User: The target is C-terminal processing peptidase-3 from Asticcacaulis, possibly a single domain of it.

Target sequence: MMKSVYGAAAAAAFLTLAVPAFAECDAQQERMVGKAIADSVKADAESVSGPVRKAVVDLDRCEGGSSHFDTQFKVKAALANGKVVWVEGHARGVDDQIDSIQYRQASPELVALVRGTALASR

Starting nanobody: EVQLLESGGGEVQPGGSLRLSCAASGFTFSDYFMSWYRQAPGKQREWVSTIGPSGATNYAESVKGRFTISRDNAKNTLYLQMSSLRAEDTAVYYCATFRANVQGLSITWDRYWGQGTLVTVKP

In silico complex, binder last:
């Protein structure tokens, strides 16, 4: 849920409790959704790279409502060799269940690992 | 329609062995990465192992040296040979598949899950 503050010197502009057009994720929803996304991305990265450590997620424009969410994200993690990798993308879902996750970009090290694994399939 | 059906779970004593199987249908099995994941009660699903279309393998650190992933492309079947089992290996084991598409820095992932098979390592 939102909130908005407007002020103008010529008018008694007040903090107005506007009817929300959409709800931002609250802190609890951000933690729950962030964990779900970090876990999903960690698992995907591990499937091509082996063990991944310290996955940290940043949500951007997390929109919630009822129990639905829609958010942009960036996840950073460390591979076993110490290199830091990242993935950026978009996820939607309900509660802690991801219905859709799309990766937009990934760090070059992760891209190279995915390509190496795919090329080895020839 | 992609379908993945796991089997081979059961109860085993610590130090014991089990072989899990995953029968796959609805896609060209030999073109896909195949993975095992597991989920212990009250915990998050975690990756266990992946085998690529060419047979290249990766393992989670917690299972290296104890678990062996393999595939039989003629039978459309994925396997996980588990040995030296420990209490912490108790989980529902899931078969999964994905096809990764990479263009520049973009990665696209189509992922499908099986229904899982329970492995219990009794104290």
């Amino acid at each position: 849920m939102m909130k908005s503050v407007y002020g103008a010197a010529a008018a008694a502009a007040f903090l107005t409790l506007a009817v929300p057009a959409f709800a931002e994720c609250d802190a609890q929803q951000e933690r729950m959704v962030g964990k779900a996304i970090a876990d999903s991305v960690k698992a995907d990265a591990e499937s091509v790279s082996g063990p991944v450590r310290k996955a940290v997620v940043d949500l951007d424009r997390c929109e919630g409502g009822s129990s639905h969410f829609d958010t942009q994200f960036k996840v950073k993690a460390a591979l076993a060799n110490g290199k830091v990798v990242w993935v950026e993308g978009h996820a939607r879902g309900v509660d802690d269940q991801i219905d859709s996750i799309q990766y937009r970009q990934a760090s070059p090290e992760l891209v190279a690992l995915v390509r190496g694994t795919a090329l080895a399939s020839r | 329609e992609v379908q993945l059906l796991e089997s081979g779970g059961g109860e085993v004593q610590p130090g014991g062995s089990l072989r899990l199987s995953c029968a796959a249908s609805g896609f060209t099995f030999s073109d896909y990465f195949m993975s095992w994941y597991r989920q212990a009660p009250g915990k998050q699903r975690e990756w266990v192992s992946t085998i690529g279309p060419s047979g290249a393998t990766n393992y989670a650190e917690s299972v290296k040296g104890r678990f062996t992933i393999s595939r039989d492309n003629a039978k459309n079947t994925l396997y996980l040979q588990m040995s030296s089992l420990r209490a912490e290996d108790t989980a529902v084991y899931y078969c999964a598949t994905f096809r990764a598409n990479v263009q520049g820095l973009s990665i696209t992932w189509d992922r499908y899950w099986g229904q899982g098979t329970l492995v219990t390592v009794k104290p």

What is the site like?

Expert: It combines helices, strands and loops, with both nonpolar and charged side chains. Every structure here is computed, and each effect comes from a model's rating of the interface rather than a measurement. Numbering is sequential along each chain, not by an antibody scheme. Each variant makes swaps in the template, the best nanobody so far.

User: What does F98->V do in CDR3?

Expert: Predicted binding is reduced. Valine replaces a broad aromatic ring with a small branched group, but neither the start nor this variant docks reliably, so no contact can be blamed.

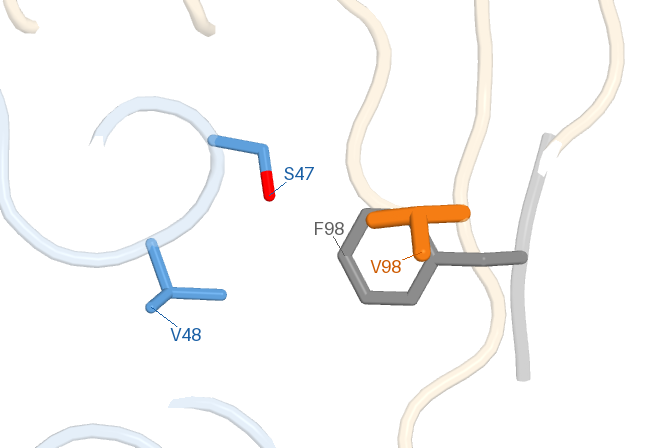
F98->V near target S47 and V48, with the old side chain gray, the new one orange and target residues blue. Throughout, dashed lines are the polar contacts of just the one model drawn; the discussion ignores those that don't recur across predictions.

User: And F98->Y with L105->G, both in CDR3?

Expert: The pair is expected to give a weaker binder. One swap adds a hydroxyl and the other removes a nonpolar side chain. Their effects cannot be separated, and placement stays uncertain.

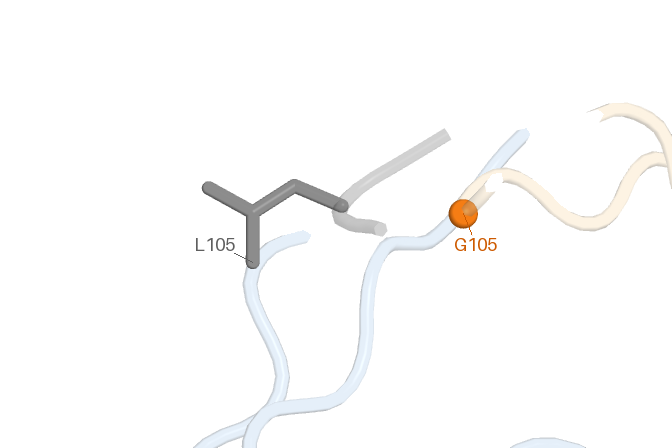
L105->G, with the old binder laid onto the new pose.

User: What about I107->P in that loop?

Expert: Predicted affinity is lower. Proline restricts the backbone and removes its hydrogen-bond donor, a possible cause, though there is no dependable pose to check.

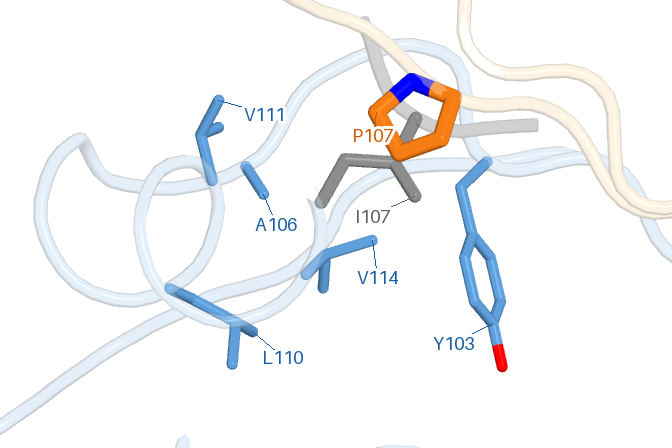
I107->P beside target Y103, V111 and V114.

User: How does A100->L fare, also in CDR3?

Expert: It lowers predicted affinity. The extra nonpolar bulk leaves the docking unresolved, so contacts offer no explanation.

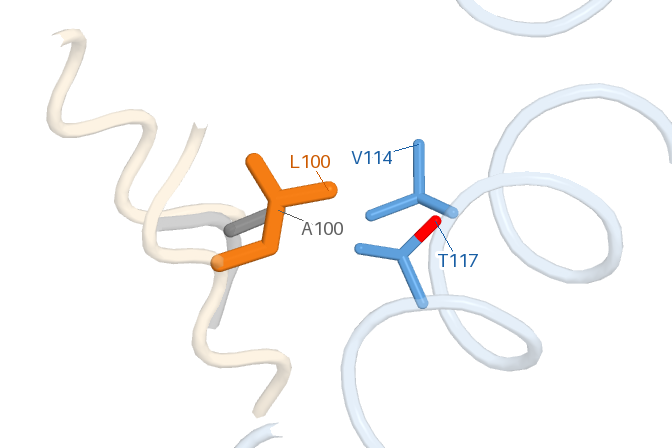
A100->L near target V114 and T117.

User: And Y59->W in CDR2?

Expert: Predicted binding is essentially unchanged. The larger ring finds no consistent partner on the target, and the start remains the template.

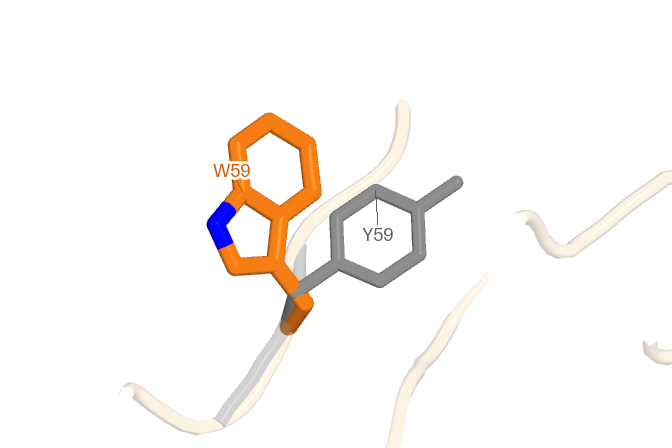
Y59->W, with the old binder superimposed on the new pose.

User: What about S54->N in CDR2 plus V102->Y in CDR3?

Expert: This variant is expected to be a weaker binder. Both side chains grow, but without a trustworthy pose or separate swaps, neither can be singled out.

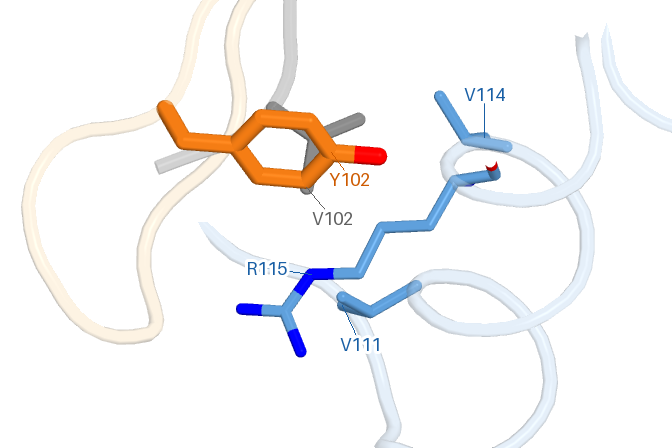
V102->Y beside target V111, V114 and R115.

User: What does F98->S do?

Expert: Predicted binding is reduced. A small polar group replaces the ring, and the nanobody's placement is still unclear.

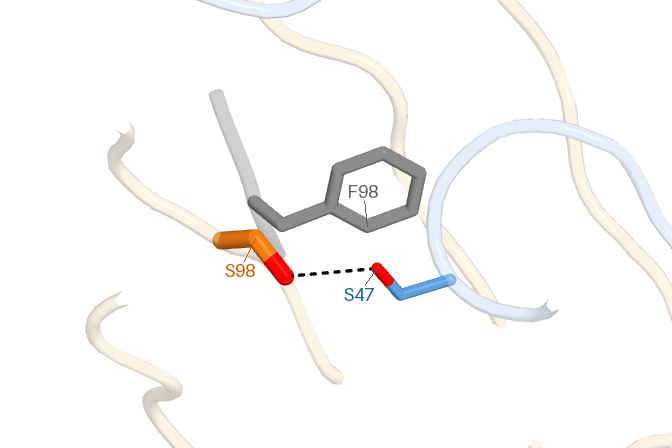
F98->S near target S47, with the old binder overlaid on the new pose.

User: And S54->D?

Expert: Predicted binding is greatly improved, and this variant becomes the template. The nanobody now has a defined pose, yet its D54 makes no lasting contact with the target. The negative charge might affect CDR2's shape or the overall electrostatics, but contacts do not explain the gain.

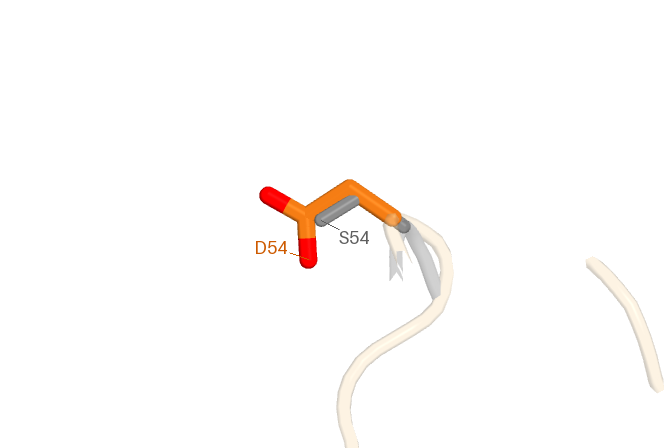
S54->D, with the old binder laid onto the new pose.

User: How does F98->S fare on this template?

Expert: Predicted affinity is far lower. Binder F98 rests against target V48, T117 and A118, whereas serine only grazes target S47 and T117. The ring probably fills a largely nonpolar space that serine cannot. The earlier loss with valine suggests that size matters too.

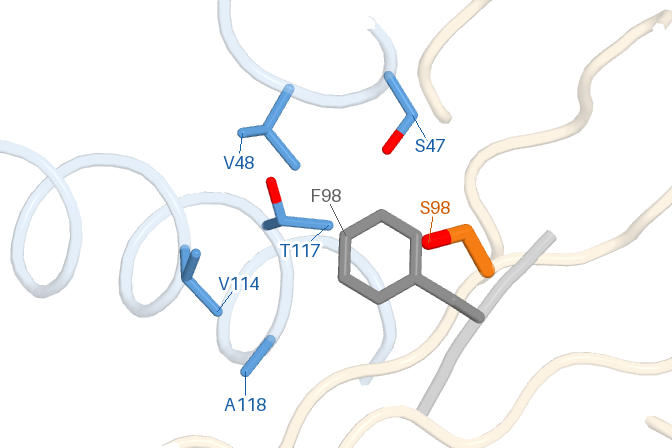
F98->S among target S47, V48, T117 and A118.

User: What about S106->Q in CDR3?

Expert: It is expected to give a much weaker binder. Serine lightly brushes the target strand at Y103, R104 and Q105, and with glutamine the pose is no longer reliable. A longer side chain may disturb how the loop lies along that strand.

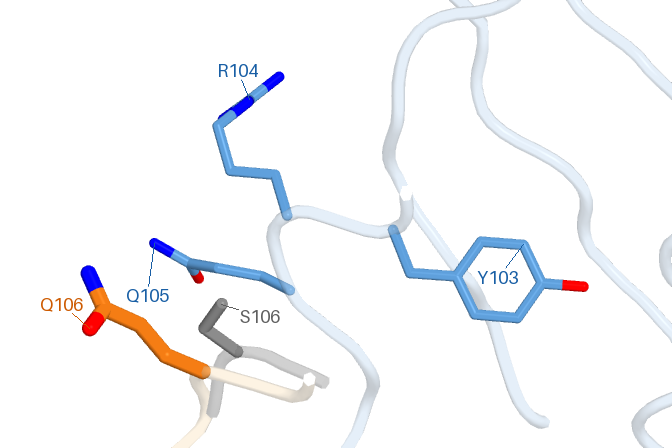
S106->Q alongside target Y103, R104 and Q105.

User: And Y32->V in CDR1?

Expert: Predicted affinity is higher, so the swap joins the template. Tyrosine leans on target L119, while valine has no steady partner in this variant. Elsewhere, binder Y37 gains contact with target S47, and binder V102 with target V111. Binder I107 leaves target V111 and shifts its backbone hydrogen bond from target Y103 to R104. The smaller residue may let the rest of the interface settle better.

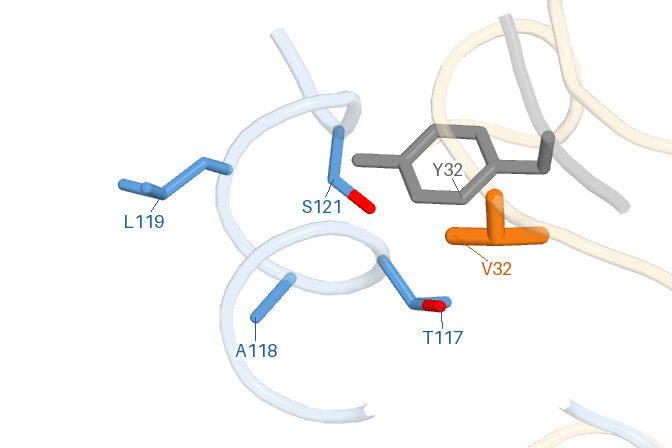
Y32->V near target T117, A118 and L119.

User: What about N58->I in CDR2 with R111->Y in CDR3?

Expert: Predicted binding is reduced, and the pose changes. Binder R111 forms a salt bridge with target D44, lies against target Y103 and hydrogen-bonds to the backbone of target I101. Tyrosine instead hydrogen-bonds to target K42, E46 and the V52 backbone, and touches target P51 and V52. Binder position 58 loses its faint contact with target S49, G50 and P51. Losing the charge pair plausibly hurts, but neither swap is isolated.

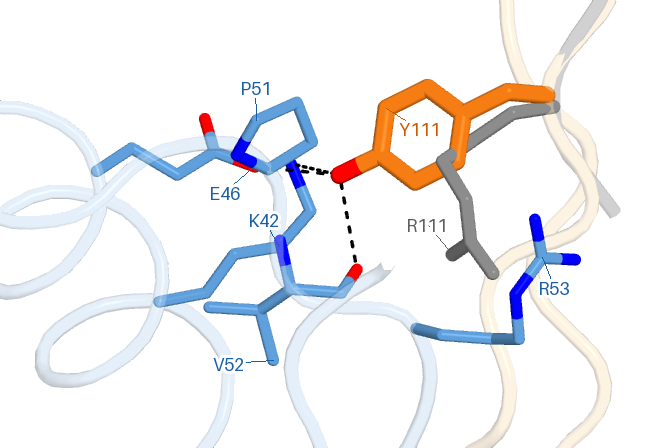
R111->Y near target K42, E46, P51 and V52, with the old binder overlaid on the new pose.

User: What does Y59->K do?

Expert: Predicted affinity is much lower. Both residues merely skim target P51, and binder I107 regains contact with target V111, so contacts do not account for the drop. Since tryptophan is tolerated in the starting design, this position may prefer a ring or dislike positive charge.

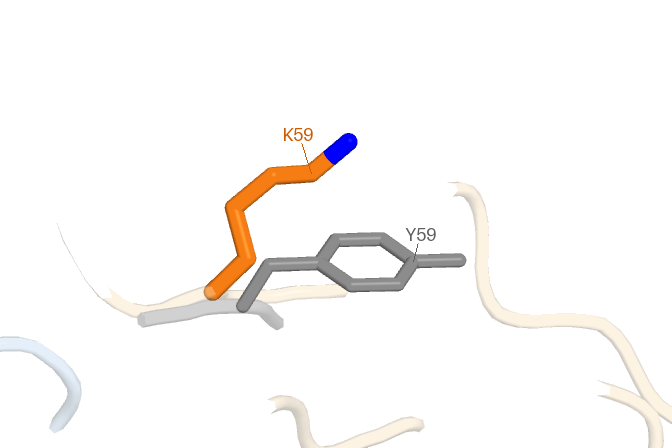
Y59->K in close-up.

User: And Q103->F with T108->I, both in CDR3?

Expert: The variant is expected to be a stronger binder, and both swaps enter the template. Neither new side chain holds a target contact. Binder Q103 has none to lose, T108's light touch on target Y103 disappears, and binder R111 sits less snugly on target D44 while keeping the salt bridge. The more hydrophobic pair might favor a useful loop shape, but contacts leave the gain unexplained.

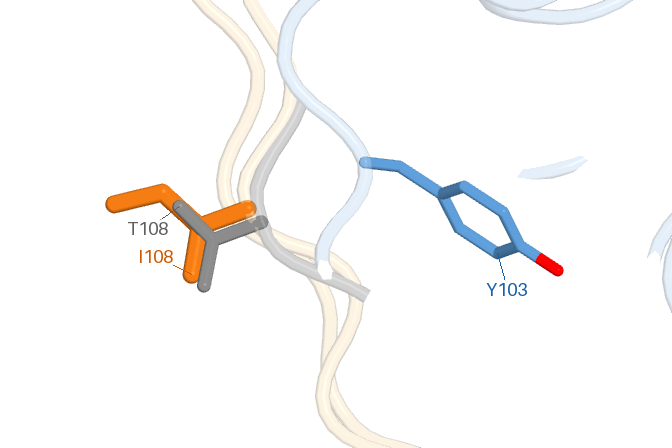
T108->I beside target Y103.

User: How about F98->M with I107->V?

Expert: Predicted binding is sharply reduced. Methionine keeps target V48 but loses V114, T117 and A118, and valine keeps target Q105 but loses Y103 and V114. Their backbone hydrogen bonds, to target L119 and R104 respectively, survive. Binder L105 also leaves target W86, and binder R111 trades its bond to target I101 for closer contact with D44. Backbone pairing alone seems insufficient without side chains that cover the nonpolar surface, though each swap's share is unknown.

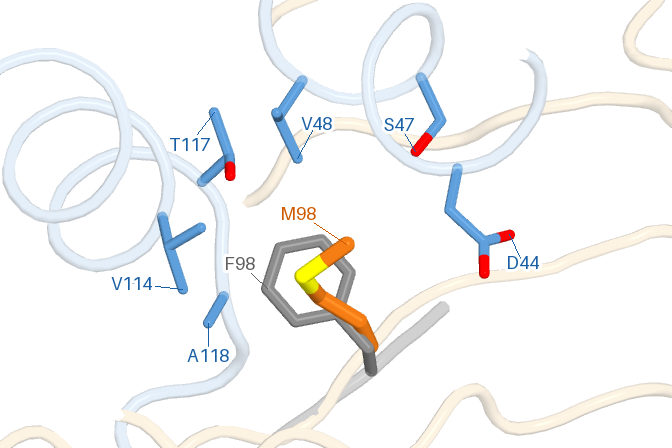
F98->M among target V48, V114, T117 and A118.

User: What about D54->S with A100->I?

Expert: Together they lower predicted affinity. Binder position 54 has no stable contact either way. Alanine skims target V114, A118 and S121, while isoleucine presses on V114. Binder F27 loses target L119, and binder Y37 exchanges its hydrogen bond to target D44 and its packing against S47 for a bond to the target A43 backbone.

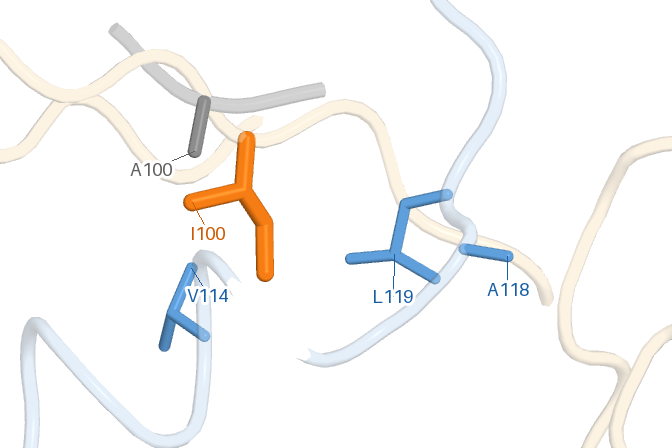
A100->I in the paired variant, near target V114, A118 and L119.

User: And A100->I alone?

Expert: This too is expected to be a weaker binder. Isoleucine again meets target V114, binder Y37 bonds to the target A43 backbone, and binder I107 gains target A106. However, binder F27 loses target L119 and binder F98 loses target A118. Bulk here probably nudges the nanobody off that target loop, which also fits the leucine result. The paired variant's loss therefore need not come from D54->S.

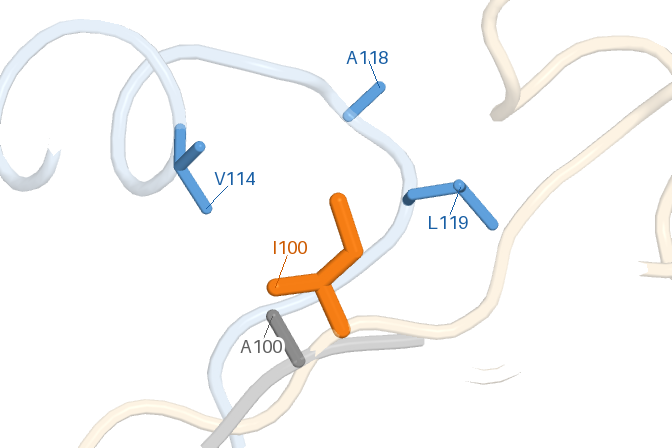
A100->I alone, near target V114, A118 and L119.

User: What do N101->Q and L105->H do in CDR3?

Expert: Predicted affinity is far lower. Neither amide at binder position 101 steadily engages the target. Histidine keeps leucine's backbone hydrogen bond with target A106 but loses its contacts with target W86 and P108. Binder F98 also loses target A118, binder I107 trades target Q105 for V111, and binder R111 loses its bond to target I101. The more polar histidine likely suits the tryptophan and proline surface poorly, although N101->Q may contribute.

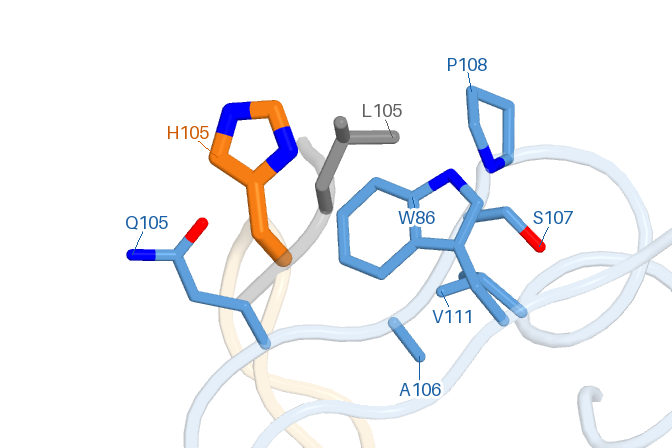
L105->H beside target W86, A106 and P108.

User: Which design ranks best overall?

Expert: The template carrying Y32->V, S54->D, Q103->F and T108->I. It is expected to be a much stronger binder than the start, and its interface is confidently modelled.

Final sequence: EVQLLESGGGEVQPGGSLRLSCAASGFTFSDVFMSWYRQAPGKQREWVSTIGPDGATNYAESVKGRFTISRDNAKNTLYLQMSSLRAEDTAVYYCATFRANVFGLSIIWDRYWGQGTLVTVKP

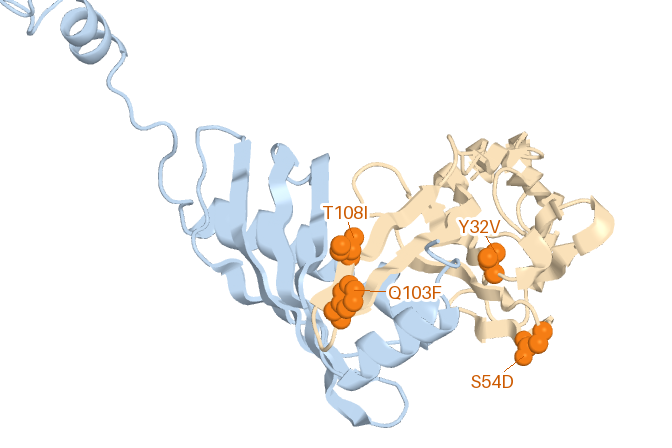
The whole complex, with the target pale blue, the binder pale orange and side chains that differ from the start as orange spheres.

User: So what does this target want from a binder?

Expert: The predictions favor a CDR3 that pairs its backbone with the target while covering nonpolar surface. That means an aromatic F98 against target V48, V114, T117 and A118, an aliphatic L105 against target W86 and P108, and I107 reaching target Y103 and V114. Binder W109 also covers target V48 and V114, and a positive R111 complements target D44.

Outside that loop, binder Y37 and W47 meet the target helix around A43 and S47, though no variant tests them. Binder F27 and V32 both touch target L119 in the final model.

The predictions also favor small side chains at binder positions 100 and 106, valine over tyrosine at 32 and, for reasons contacts do not reveal, D54 and the F103 and I108 pair. They disfavor shrinking F98, proline at 107 and lysine at 59. On the less direct evidence of paired swaps, they also argue against shortening I107, making position 105 polar or removing the charge at 111.